The target is a cytosolic protein containing multiple CBS domains, from Staphylococcus aureus.

Target sequence: MVATIDRVGTVRIEKRNRNEIEHLTFNEIVNIIDGQVLGGNKGITKMVSKFAIGAMELKDILKYIGPKTLLIVGNREDVQIEALKRGTAILITGGFKPSNKVIDFANEHDLPVLSSSYDTFLVANIINKHFLIRKYEKIS

Starting minibinder sequence: QLSGLSPEDYARFIEAFNRLFNAVMDGDEKTKREALAEALKFKDNPEAMRFLLNFLRAEAEAQ

Folding the sequences together gives this model.
Amino acid sequence: MVATIDRVGTVRIEKRNRNEIEHLTFNEIVNIIDGQVLGGNKGITKMVSKFAIGAMELKDILKYIGPKTLLIVGNREDVQIEALKRGTAILITGGFKPSNKVIDFANEHDLPVLSSSYDTFLVANIINKHFLIRKYEKIS
Amino acid sequence: QLSGLSPEDYARFIEAFNRLFNAVMDGDEKTKREALAEALKFKDNPEAMRFLLNFLRAEAEAQ
């Protein structure tokens, strides 16, 4: 056991015990969900550190938007654009197609725009399952 | 969408799930327990419960 005393002790101990979690690239995610890359191809080799389902109002999504996040969204262009403007890659579910404006912005900034025909919760479950399997395979 | 939830409850469940998902990625056990407890408030919704059960099953199987 490795433990240190700090201001966030419990979190630090747990992170050391499980912090060797291997993150997924956008390319690995698109393969896991049997999806497509619609834009931002140059960025698909980067790592994803956070996921967020953006199925609430934009004002509530803002705390999840940022670099190294994959925002899982549907057909709401205002959310897609705001995420991209803040450096957030997006995964569009339900078979919806983004506008050329979204694709052009993604390509200009190398921000992945992924798509899947699966609905949001199925996609999230698939990603979660694969992430957890990788996590515990590394420990064992 | 989770059928049978008000828009407000749907947003609360999604927020709890987002916290849970990221806590797993960060290895943050305290936040994971708190987020799971919050998400379980929606266990009477069949779709929400299926989503949470898949999460719990995946973690148990991965150990």

All structures and outcomes described here are computational predictions, untested by experiment.

The first mutant carries Gly27Asp, in the loop after the binder's first helix. The modelled interface improves, and this becomes the current lead. Glycine makes no lasting contact, whereas aspartate lies against target Ile21 and forms a salt bridge with target Lys135. Binder Phe17 also gains contact with target Ala124.

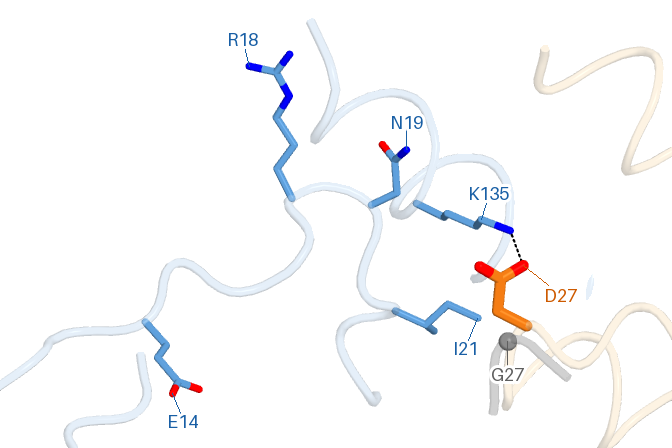
Gly27Asp, with the old residue gray, the new one orange, and target Glu14, Arg18, Asn19, Ile21 and Lys135 blue. The close-ups each come from a single predicted structure, whose polar contacts are dashed; the discussion ignores those that don't recur across predictions.

Tyr10Asn and Ile14Val are made together in the first helix. The mutant is predicted to bind more tightly, and both mutations are kept. Tyrosine rests against target Ala55 and Phe121, while the smaller asparagine hydrogen-bonds to the Ala55 backbone. Valine retains isoleucine's contacts with target Ile53 and Met56 but exchanges Phe121 for Ala55. Nearby, binder Ala11 reaches target Asp60, and binder Glu15 gains a hydrogen bond to target Tyr64. Smaller side chains may let the helix settle closer, though neither mutation can be credited alone.

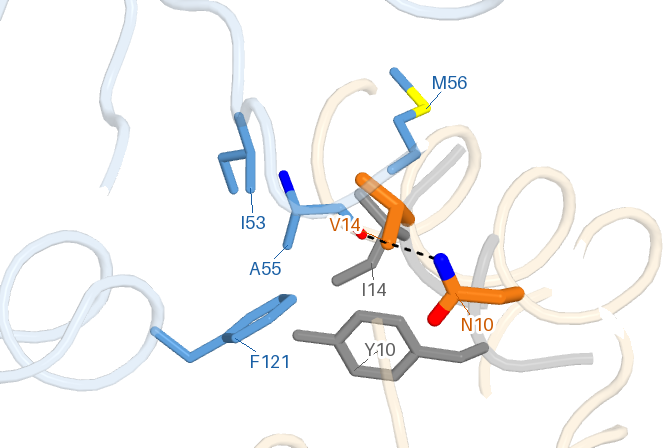
Tyr10Asn and Ile14Val with target Ile53, Ala55, Met56 and Phe121.

Back in the loop, Asp27Gln is predicted to be tolerated, with no clear gain, so aspartate stays. The salt bridge to target Lys135 disappears, and glutamine only grazes Arg18 and Lys138. This suggests that the charge pair is not the whole reason for aspartate's advantage over glycine.

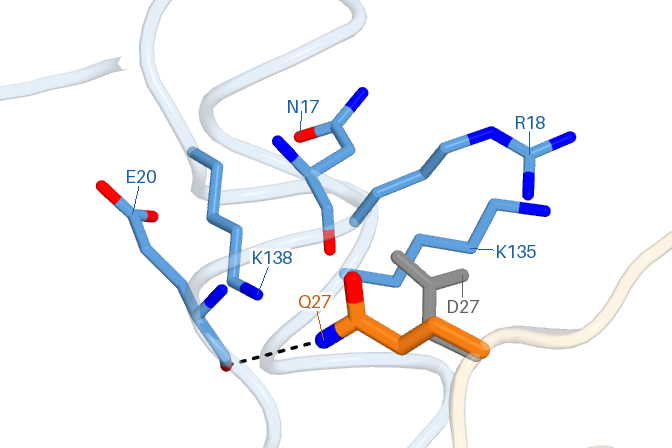
Asp27Gln with target Asn17, Arg18, Glu20, Lys135 and Lys138.

With Ala11Gly, in the first helix, the modelled interface deteriorates. Removing the methyl group ends the contact with target Asp60, and binder Asn18 loses a hydrogen bond to the backbone of target Phe51. Glycine's flexibility may also make the helix less stable.

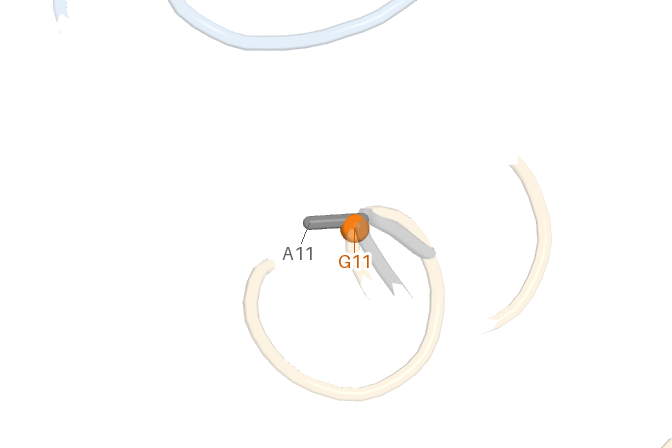
Ala11Gly, with the earlier binder superimposed on the new pose and no target residue near enough to draw.

Ala62Trp, in the third helix, gives a mutant predicted to bind more weakly. Alanine fits against target Leu132, Ile133 and Tyr136. Tryptophan loses Leu132, and the hydrogen bond from binder Glu59 to target Tyr136 also goes. The site appears to suit a small side chain better than a bulky ring.

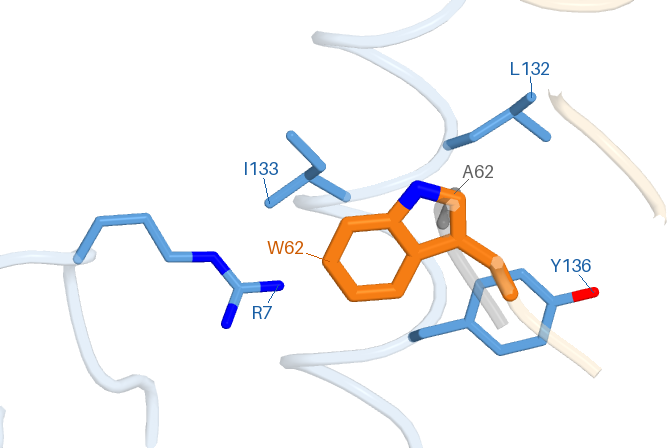
Ala62Trp with target Arg7, Leu132, Ile133 and Tyr136.

In the first helix, Val14Gln is predicted to be severely damaging. Glutamine still touches target Ala55 and Met56 but gives up Ile53, while neighbouring binder Glu15 loses its hydrogen bond to target Tyr64. A polar amide is probably a poor match for this hydrophobic patch.

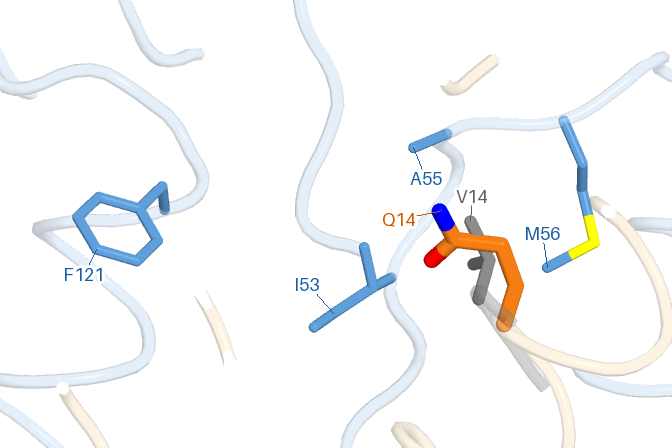
Val14Gln with target Ile53, Ala55, Met56 and Phe121.

One residue along, Glu15Val leaves the modelled interface about as good as before and is not adopted. Valine preserves the packing against target Met56 and Tyr64 without glutamate's salt bridge to Lys63 or hydrogen bond to Tyr64. Those polar interactions, as glutamate makes them, seem to bring little net benefit.

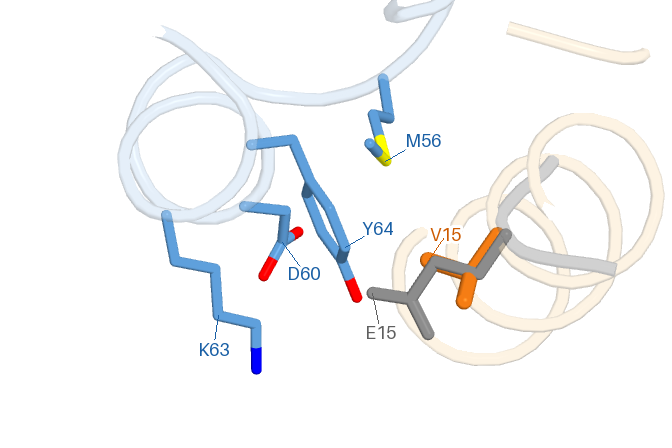
Glu15Val with target Met56, Asp60, Lys63 and Tyr64.

Asp26Pro alters the end of the first helix, and the modelled interface deteriorates sharply. Aspartate only brushes target Ile21 and His23, and proline makes no stable contact, so direct interactions hardly explain the effect. Proline may distort the backbone, which would fit the loss of distant hydrogen bonds between binder Asn18 and target Phe51 and between binder Phe51 and target Asn125.

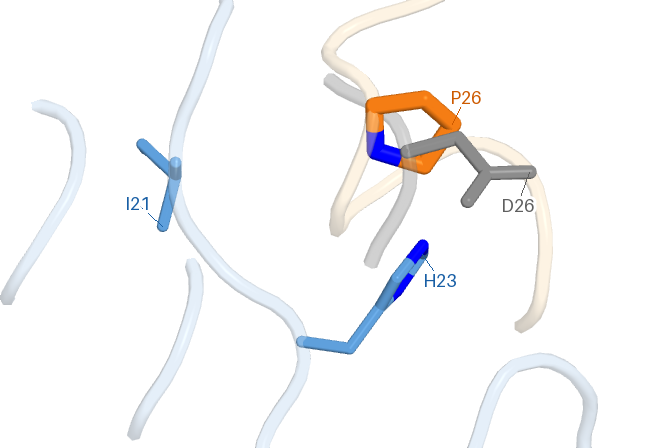
Asp26Pro with target Ile21 and His23.

The third-helix mutant Glu59Val is predicted to bind more weakly than the current lead. Both residues touch target Leu132, but valine cannot replace the hydrogen bond to Tyr136. Its short reach and the modest helix-forming tendency of a beta-branched residue may both contribute.

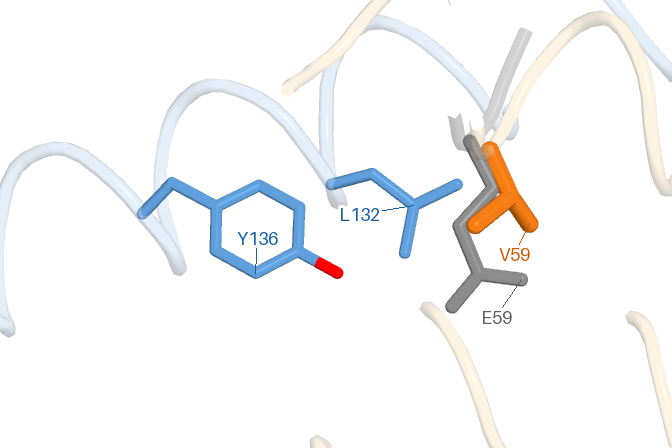
Glu59Val with target Leu132 and Tyr136.

Glu15Asp shortens an acidic side chain in the first helix. It is predicted to be advantageous and joins the current lead. Aspartate keeps the salt bridge to target Lys63 and the hydrogen bond to Tyr64, but sheds glutamate's packing against Met56 and Tyr64. Binder Asn18 now touches Tyr64, while losing its bond to the target Phe51 backbone. The shorter acid may make the same polar interactions at a lower cost in flexibility.

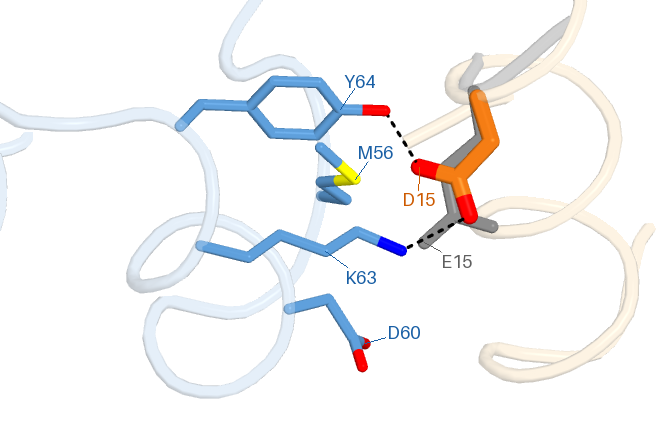
Glu15Asp with target Met56, Asp60, Lys63 and Tyr64.

A turn further along the helix, Asn18Tyr is predicted to weaken binding greatly. Asparagine nestles among target Ala52, Ile53 and Tyr64 and hydrogen-bonds to the Ile53 backbone. Tyrosine instead extends toward Thr120 and bonds to the backbone of Phe121. The binder shifts, and its Asn10 loses the hydrogen bond to target Ala55, suggesting that the ring cannot fit the original site.

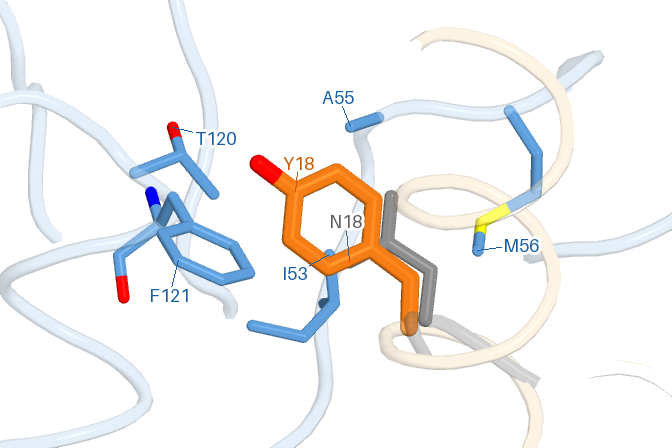
Asn18Tyr with target Ile53, Ala55, Met56, Thr120 and Phe121, the earlier binder superimposed on the new pose.

At the same position, Asn18Lys is predicted to be highly damaging. Lysine still touches target Ile53 but bonds to the backbone of Gly54. The pose moves, separating binder Val14 from target Ile53 and breaking the bond between binder Asn10 and target Ala55. Both replacements point to a need for a compact amide beside this target strand.

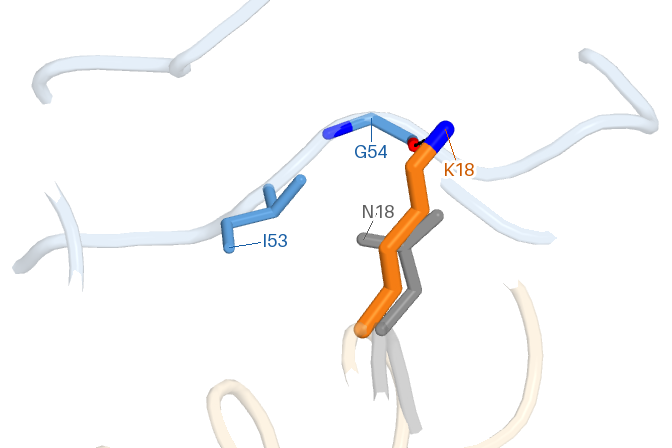
Asn18Lys with target Ile53 and Gly54, the earlier binder superimposed on the new pose.

Gln63Leu, at the binder's C-terminus, is predicted to be tolerated, and the current lead is unchanged. Leucine lies against target Tyr136 as glutamine does, but without the hydrogen bond, which therefore seems dispensable.

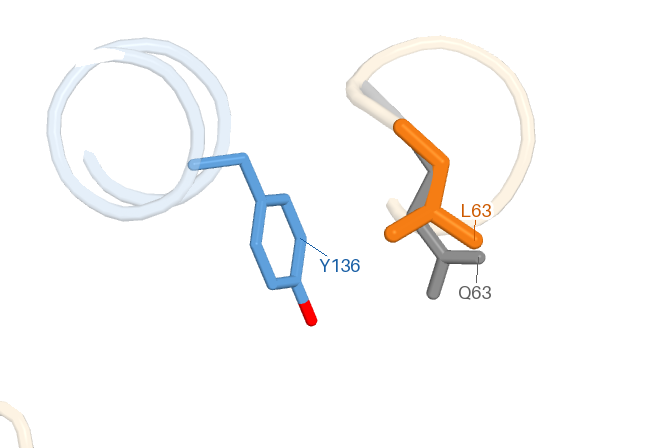
Gln63Leu with target Tyr136.

The first-helix mutant Asn10Pro is predicted to bind much more weakly. Proline loses asparagine's hydrogen bond to the target Ala55 backbone and finds no lasting contact of its own. Binder Ala11 also parts from target Asp60, and binder Asn18 from target Tyr64. The missing bond and proline's constraint on the backbone may together unseat this stretch of helix.

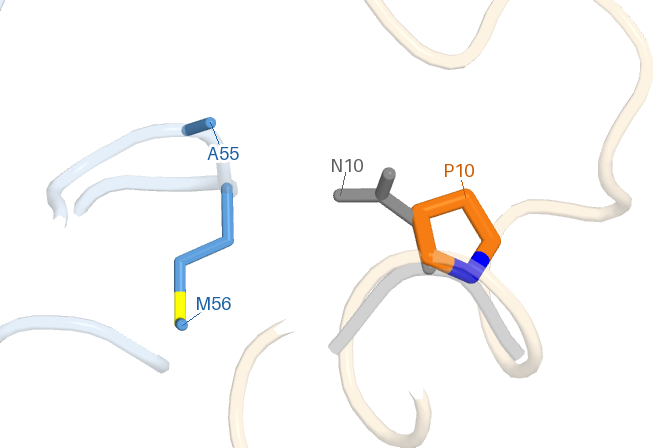
Asn10Pro with target Ala55 and Met56.

When Glu59Leu is introduced into the third helix, the modelled interface improves, and the mutation is carried forward. In the design it replaces, glutamate touches only target Leu132, whereas leucine spans Leu132 and Tyr136. It plausibly supplies the hydrophobic reach that valine lacks. The pose also shifts, with binder Val14 gaining target Phe121 and binder Ala11 leaving target Asp60, so the benefit may not be purely local.

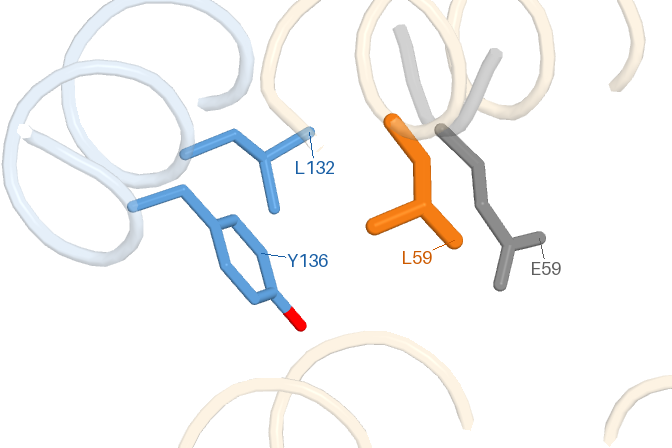
Glu59Leu with target Leu132 and Tyr136, the earlier binder superimposed on the new pose.

Phe21Met in the first helix is paired with Leu59Arg in the third. The combination is predicted to be damaging, and neither mutation is kept. Phenylalanine lies against target Phe51, Asn128 and Phe131. Of these, methionine retains only Phe51, while adding Ile53, Ile72, Ala124 and Ile127. Arginine still touches target Leu132 but loses Tyr136, and the binder changes pose. Either the loss of the aromatic ring or the charge beside a hydrophobic surface could be responsible.

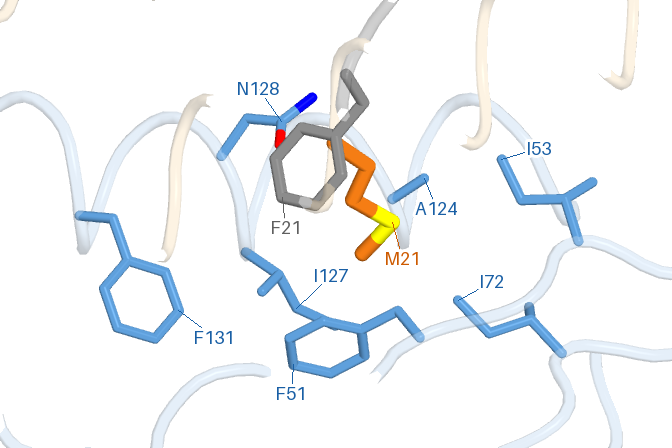
Phe21Met with target Phe51, Ile53, Ile72, Ala124, Ile127, Asn128 and Phe131.

The best design overall carries Tyr10Asn, Ile14Val, Glu15Asp, Gly27Asp and Glu59Leu. It is predicted to bind far more tightly than the starting minibinder, and its interface is modelled with confidence.

Final sequence: QLSGLSPEDNARFVDAFNRLFNAVMDDDEKTKREALAEALKFKDNPEAMRFLLNFLRALAEAQ

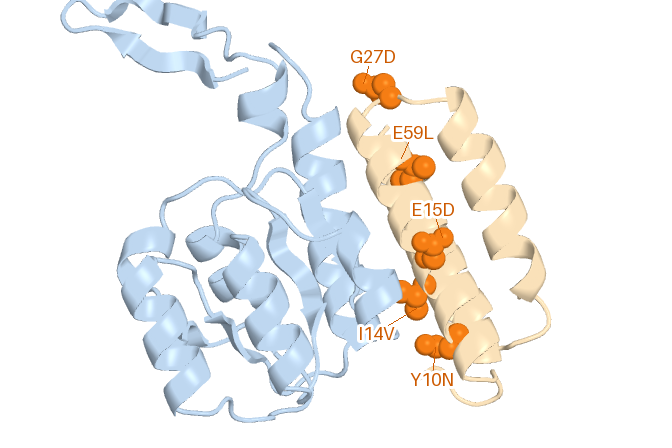
The final complex, with the target pale blue, the binder pale orange and the side chains that differ from the start as orange spheres.

Against this target, the predictions favor a first helix that offers compact amides to the target backbone, with binder Asn10 bonding to target Ala55 and binder Asn18 to target Ile53. Between them, they favor a small hydrophobic residue at position 14, against target Ile53 and Met56, and a short acid at 15, facing target Lys63 and Tyr64. At loop position 27, near target Lys135, aspartate or glutamine is preferred to glycine. On the third helix, leucine at 59 and alanine at 62 suit the surface of target Leu132 and Tyr136, while position 63 accepts glutamine or leucine. The binder's phenylalanines at 17, 21, 51 and 55 supply much of the remaining packing, though none is tested alone. The predictions argue against proline at 10 or 26, glycine at 11, a polar residue at 14, long or bulky side chains at 18, valine at 59 and a large ring at 62.